Reading a minibinder's interface with an iron chaperone

The surface this binder covers, on an iron chaperone from Hujiaoplasma nucleasis, is a stretch of beta strands bordered by loops that carry aromatic, polar and charged side chains. The binder has 92 residues and lays its fourth helix across this patch. All structures and binding effects here are computed, so however believable they seem, none is a measurement.

Target sequence: MDVFNDFINQIQDDEKRQVINDLLKQIQDDYPELEAVIKWNQPMFTHHGTYIIGLSLSKHHFALSPEQKTIQVFSNEIIDSGYEHSKMIIRFPWKKEINYQLIKKMIEYNINDKMNEDHFWRQT

Starting binder: DLEFFINNIMKKFYGLDPKEVMFELAENVKHLSPKLKKKIKKAFKKYVKKVKKVLKKKKKKDPDDAEDYKDEIWEPLLDFAEKVDKLVRKNQ

Folding the sequences together gives this model.
């Protein structure tokens, strides 16, 4: 059974469930080197035991966290894509089409920047 | 009762029992220096403070819509976890 199945099946809204299912599956398909894990009851992707990106749901958006450094690096592109962000999360409104290319860039940045990371979280 | 309130939020949104989290934290750090334990406890107090601020704000908005503040609780949890990890790494 897929690690994310229970999380996805608990999403009661059919359209939100489909959006999240499609997003998580696309990340798994594009980055087979990432391990899918559930931590703190939230879906996350790791690479050799290091955190790459995690997801949380809210009423009007879902949130991704690629760590603070990555938000800082991509801050202009996040804003240009029309997404609100804070220090550690990016908010993706349910009603707006997902800029998946931005998500790919952040994942690939973290894979490369954390290539030699041996702890779950980035030190710097 | 702050502890009771935080327990309910953590359990509701993350499936975590904060008493078990604090117990696991205490067990994982009991072999660490007193100085490092103090820093970790300080980071936890900061996390509690941030959650308290979020919950105060939500009382004014719509206290019955728990999903409205879920990511505002998630972000302090991420920050706390990252801080603890950095402290442990620095003092290995």

Each candidate is made from the baseline, meaning the best design so far, and compared with it. Residues belong to the binder unless identified as the target's.

Is p.Lys70Arg harmful or helpful to the complex? Neither; it is predicted to be roughly neutral, and the baseline stays. Both lysine and arginine at this helix 4 position only graze target Ser56, Leu57 and Ser58, so exchanging one positive side chain for another probably changes little.

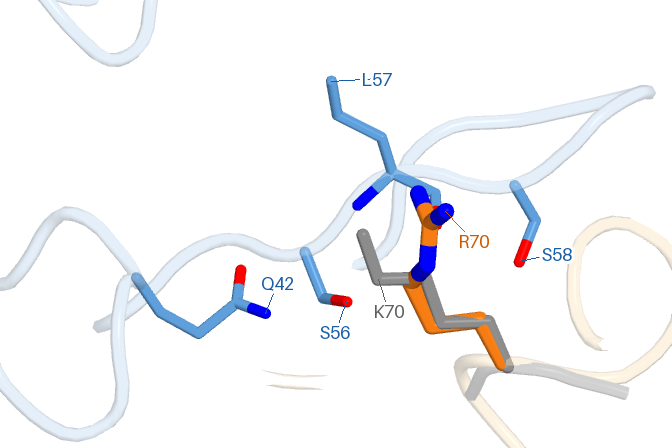
The p.Lys70Arg site, with the old side chain in gray, the new in orange, and target Gln42, Ser56, Leu57 and Ser58 in blue. These views use one predicted model apiece and draw its polar contacts as dashes; a bond that most other predictions lack is treated as absent in the text.

True or false: p.Leu78Ala would boost affinity? False; predicted affinity falls steeply. Leu78, on helix 4, rests against target Met88 and Trp121, and with alanine the binder cannot be placed reliably. A methyl group is probably too short to reach these hydrophobic partners.

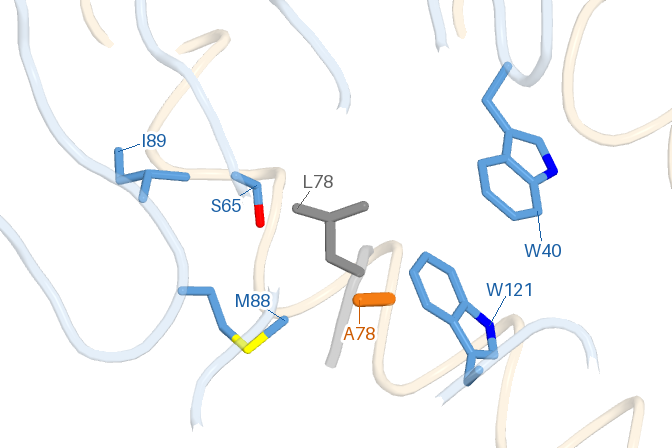
The p.Leu78Ala site with target Trp40, Met88, Ile89 and Trp121.

What do p.Leu16Tyr, p.Glu67Leu, p.Asp71Glu and p.Leu78Lys do to binding? They greatly impair predicted binding. In the baseline, loop residues Leu16 and Glu67 touch target Trp40 and Lys59 respectively, while Asp71 on helix 4 bonds to target His61 and Arg91. The candidate has no dependable arrangement on the target. Putting a charge in Leu78's hydrophobic seat is a plausible cause, though it is not isolated.

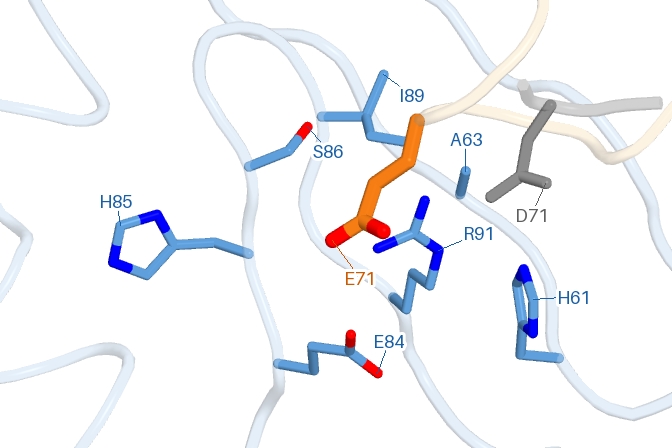
The p.Asp71Glu site, laid onto the baseline's pose, with target His61, Ile89 and Arg91.

Are p.Leu16Val, p.Asp71Glu, p.Glu82Lys and p.Asp85Lys harmful or helpful together? Very harmful, by prediction. On helix 4, Asp85 originally lies against target Trp121, and Glu82 sits near the similarly negative target Glu67. Lys82 might relieve that repulsion, but no trustworthy complex emerges to show which mutation does the damage.

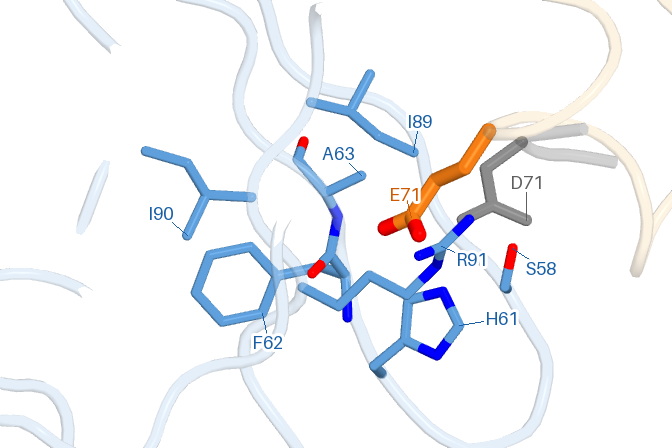
The p.Asp71Glu site, laid onto the baseline's pose, with target Ser58, His61, Ile89 and Arg91.

True or false: p.Glu72Pro would raise affinity? False; computed affinity drops sharply, and the binder's placement becomes uncertain. Glu72 only brushes target Arg91, so the likelier explanation lies in the backbone: proline lacks an amide hydrogen and may distort helix 4.

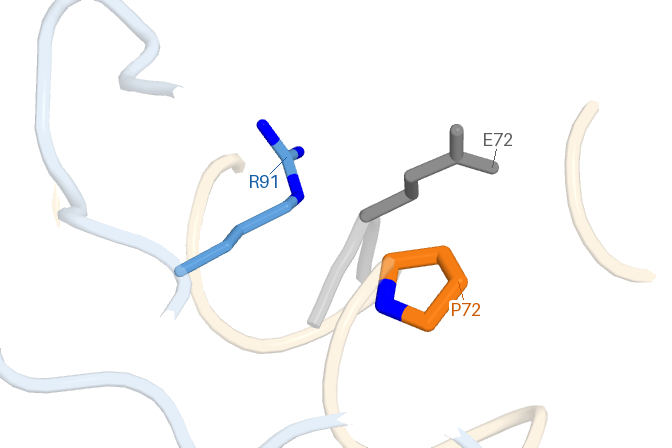
The p.Glu72Pro site with target Arg91.

How does p.Trp74Tyr affect binding? It weakens predicted binding. Trp74 reaches from helix 4 across the target's strands, covering target Gly54, Leu55, Ser56, Ala63 and Ser65 along with nearby target Ile89. Tyrosine yields no convincing bound position. The small target residues seem to form a floor that suits tryptophan's broad double ring.

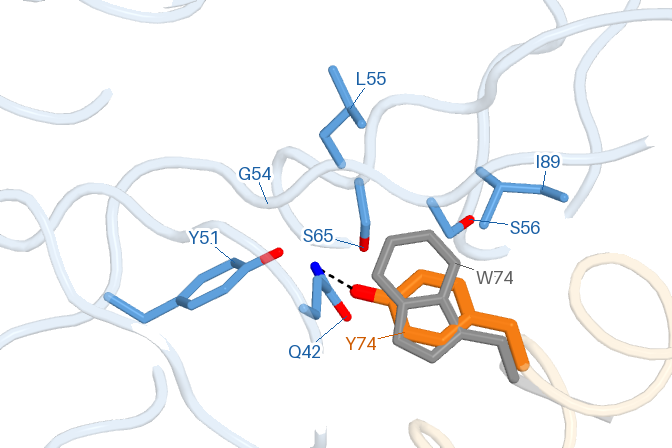
The p.Trp74Tyr site with target Gly54, Leu55, Ser56, Ser65 and Ile89.

Is p.Ala81Ser harmful or helpful? Helpful in the prediction, and it enters the baseline. Like alanine, serine on helix 4 nestles against target Trp40 and Trp121, but it also hydrogen-bonds to the latter. The hydroxyl apparently adds a polar contact while remaining small enough to fit.

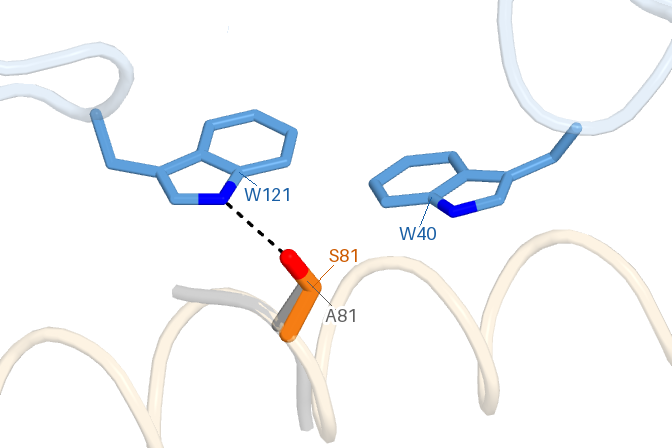
The p.Ala81Ser site with target Trp40 and Trp121.

True or false: p.Tyr14Phe would boost affinity? True; predicted affinity rises, and the mutation is kept. Tyr14, on helix 1, makes a backbone hydrogen bond to target Asn41. Phenylalanine instead lies against target Trp40 and Gln42, and the backbone of neighboring Phe13 gains a bond to target Gln42. Losing the hydroxyl may let the ring settle more closely.

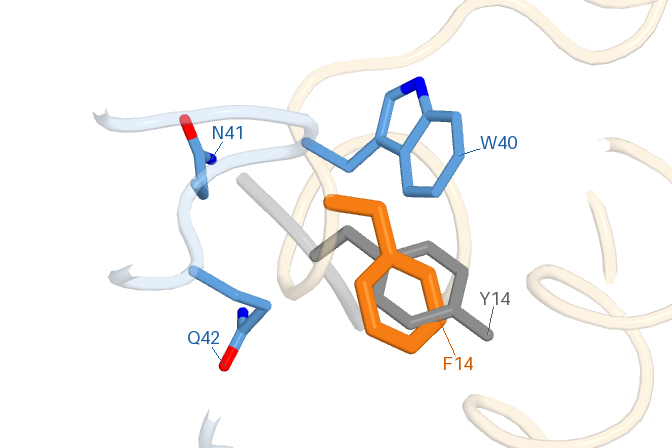
The p.Tyr14Phe site with target Trp40, Asn41 and Gln42.

What do p.Phe14Ser, p.Trp74Tyr, p.Glu82Tyr and p.Arg89Asn do to binding? They severely impair it in the model. Ser14 loses the ring's contacts, and Tyr74 retains only target Gln42 and Ser56. Late in helix 4, Asn89 bonds to target Gln123 but gives up arginine's salt bridge to target Glu117 and bonds to target His119 and Trp121. Tyr82 gains a hydrogen bond to target Glu67, apparently too little to compensate.

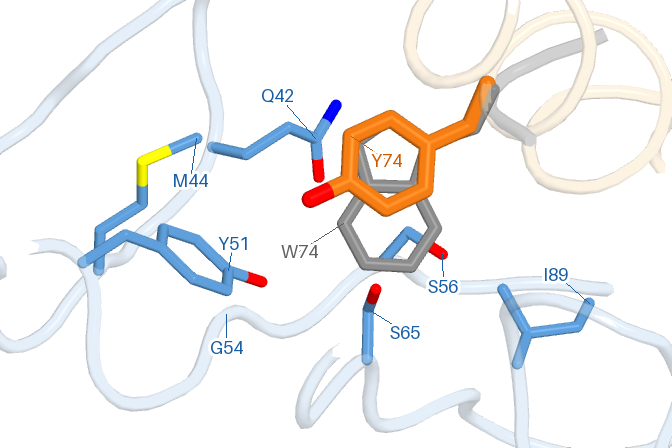
The p.Trp74Tyr site with target Gln42, Gly54, Ser56, Ser65 and Ile89.

Do p.Phe13Gln, p.Leu16Gln, p.Asp71Ser and p.Trp74Phe harm or help the complex? They are predicted to harm it. Gln13 and Gln16 lose hold of target Gln42 and Trp40 respectively. Ser71 still bonds to target His61 but lacks the salt bridge to target Arg91, and Phe74 shifts from the strand floor toward target Trp40 and Met44. These effects cannot be separated here.

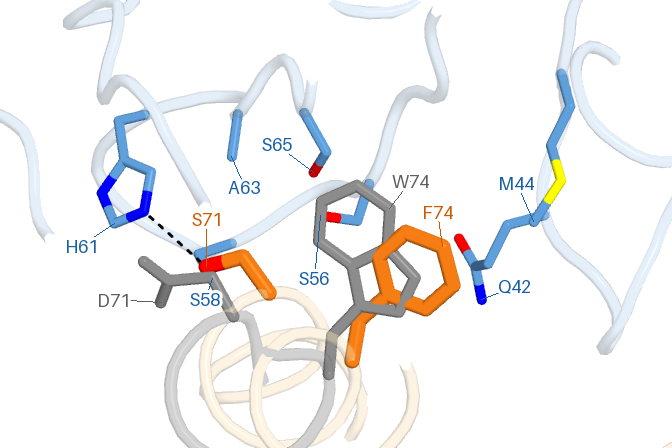
The p.Trp74Phe and p.Asp71Ser sites with target Gln42, Met44, Ser56, Ser58 and His61.

True or false: p.Phe13Tyr would increase affinity? True; computed affinity goes up, giving a new baseline. This helix 1 residue keeps its backbone bond to target Gln42, and its own contacts do not explain the gain. Elsewhere, Lys70's backbone bonds to target Ser58, Asp85 bonds to target His119, and Asp68 takes over Glu67's backbone bond with target Lys59, suggesting a subtle reseating.

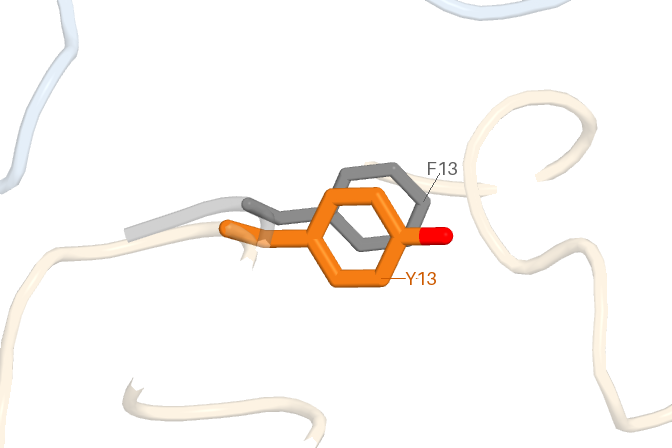
The p.Phe13Tyr site, with no target residue near enough to draw.

How do p.Glu27Lys, p.Lys70Val, p.Trp74Phe and p.Asp79Glu affect binding? They greatly weaken predicted binding. On helix 2, Lys27 loses glutamate's salt bridge to target Lys39. Val70 loses the backbone bond to target Ser58, and Phe74 again leaves much of tryptophan's footprint uncovered. Glu79 on helix 4 preserves the salt bridge to target Lys87, making it a less obvious suspect.

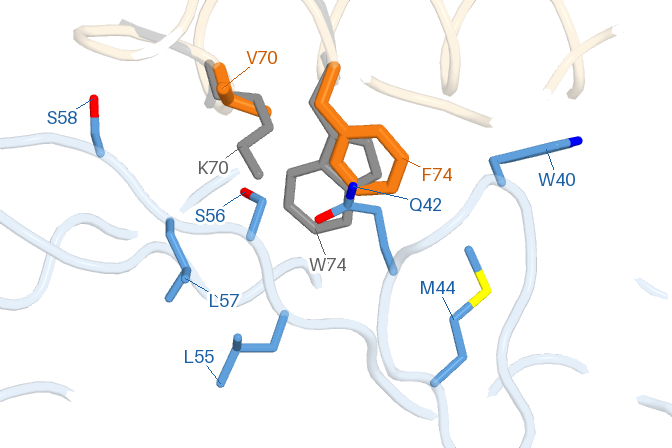
The p.Trp74Phe and p.Lys70Val sites with target Trp40, Gln42, Met44, Ser56, Leu57 and Ser58.

Is p.Asp68Ala harmful or helpful? Harmful, the prediction says. Both versions of this loop residue touch target Lys59 and share a backbone hydrogen bond with it, so the contacts leave the result unexplained. Aspartate may steady the loop or attract the lysine from a distance.

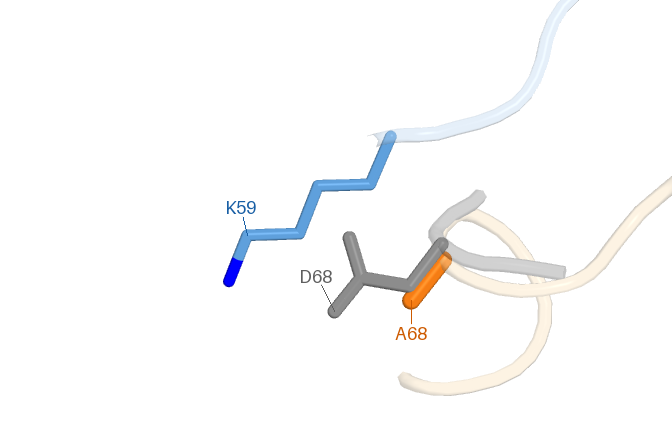
The p.Asp68Ala site with target Lys59.

True or false: p.Asp71Ser alone would boost affinity? False; predicted affinity stays level, and Asp71 remains. Serine preserves the hydrogen bonds to target Ser58 and His61 and adds a backbone bond with target Leu57. It loses the salt bridge to target Arg91, but Glu72 picks that up, which may explain the tolerance.

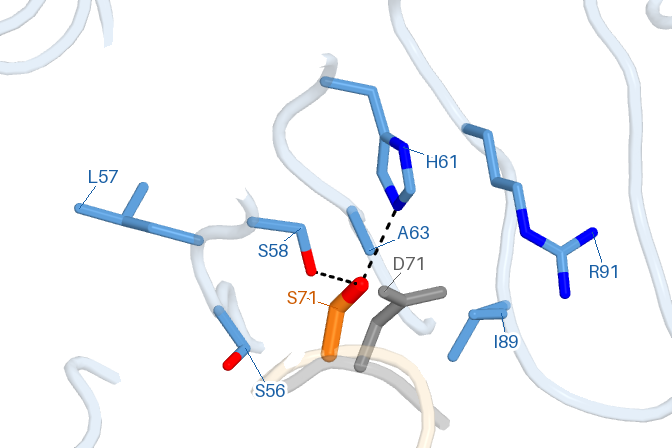
The p.Asp71Ser site with target Leu57, Ser58, His61 and Arg91.

What do p.Lys39Glu, p.Asp68Ala, p.Asp71Gly and p.Glu82Lys do to binding? They strongly impair computed binding. Position 39 on helix 3 has no stable target contact either way. Ala68 scarcely reaches target Lys59, and Gly71 offers backbone bonds but nothing for target His61 or Arg91. Lys82 turns repulsion with target Glu67 into a salt bridge, yet that does not rescue the combination.

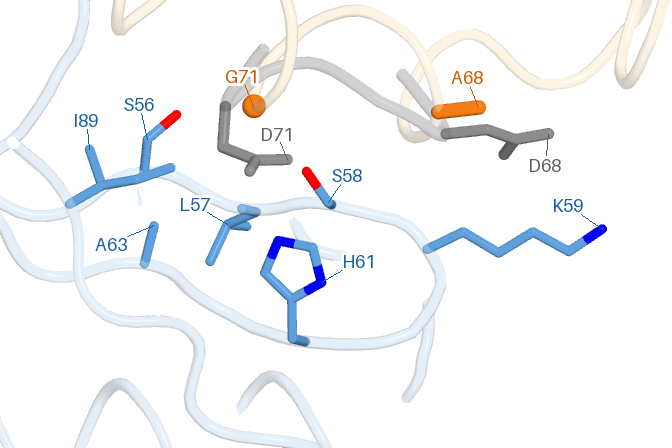
The p.Asp71Gly and p.Asp68Ala sites with target Leu57, Ser58, Lys59 and His61.

Are p.Glu27Ala, p.Asp68Glu, p.Asp71Ala and p.Glu72His harmful or helpful? They are predicted to be very harmful. Ala27 loses the salt bridge to target Lys39, Glu68 the backbone bond with target Lys59, and Ala71 the bonds to target Ser58, His61 and Arg91. His72 leans on target His61 and Arg91 without replacing the salt bridge. These polar losses probably add up.

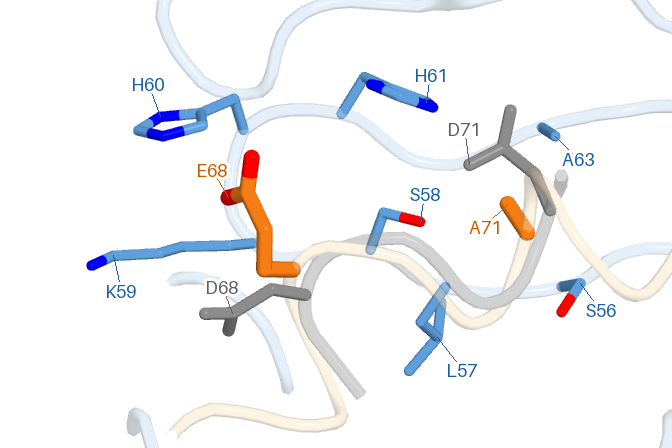
The p.Asp71Ala and p.Asp68Glu sites with target Ser56, Ser58, Lys59 and His61.

True or false: p.Phe14Met would raise affinity? False; modelled affinity falls a long way. Methionine merely skims target Trp40 and Gln42, where phenylalanine sits snugly, and the backbone bonds from Asp68 and Lys70 to the target disappear. A flexible chain seems a poor substitute for a flat ring here.

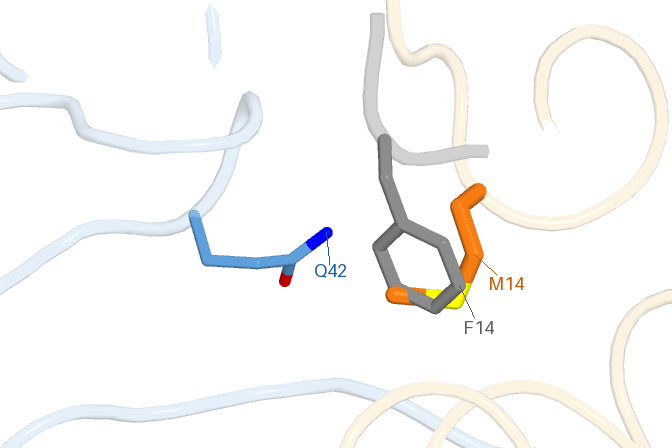
The p.Phe14Met site with target Gln42, the old binder laid onto the new pose.

What do p.Leu16Gln, p.Tyr69Phe, p.Lys86Ser and p.Gln92Met do to binding? They enhance predicted binding, and all are kept. Gln16 replaces leucine's packing against target Trp40 with a hydrogen bond. Loop position 69 still only grazes target Ser58, Ser86 on helix 4 now brushes target Thr124, and terminal Met92 loses a faint contact with target His119. The backbone bond with target Lys59 returns from Asp68 to Glu67. Gln16's bond may contribute, but it is not isolated, and the same mutation makes no lasting contact in an earlier combination.

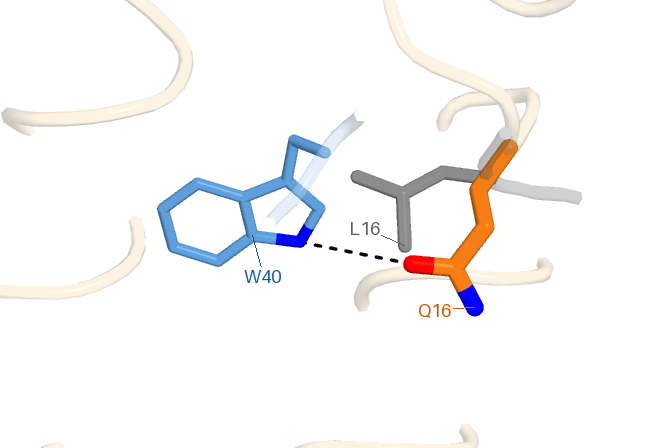
The p.Leu16Gln site with target Trp40.

This last candidate is the best overall, with predicted binding far better than the start's. It carries p.Phe13Tyr, p.Tyr14Phe, p.Leu16Gln, p.Tyr69Phe, p.Ala81Ser, p.Lys86Ser and p.Gln92Met, and its interface is modelled with confidence.

Final binder: DLEFFINNIMKKYFGQDPKEVMFELAENVKHLSPKLKKKIKKAFKKYVKKVKKVLKKKKKKDPDDAEDFKDEIWEPLLDFSEKVDSLVRKNM

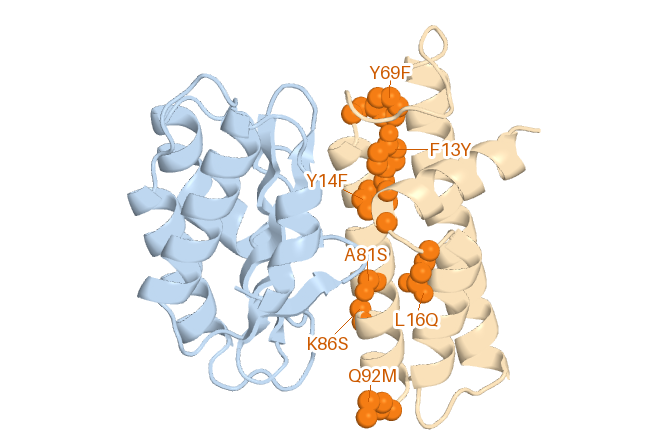
The whole final complex, with the target in pale blue, the binder in pale orange, and side chains that differ from the start as orange spheres.

What, then, does this target want from a binder? The predictions favor a helix anchored by tryptophan at 74 over the target's strands and leucine at 78 against target Met88 and Trp121, with a small, hydrogen-bonding serine at 81 beside target Trp40 and Trp121. On helix 1 they favor phenylalanine at 14 and, for less evident reasons, tyrosine at 13.

Around that core, they favor aspartate at 68 and a side chain at 71, aspartate or serine, that can bond to target Ser58 and His61. The best design also retains Glu75, Asp79 and Arg89, paired with target Ser86, Lys87 and Glu117 respectively, though none is tested alone. The predictions argue against smaller rings at 74, alanine at 68 or 78, methionine at 14 and proline at 72, and, from combinations only, against lysine at 78 and glycine, alanine or glutamate at 71.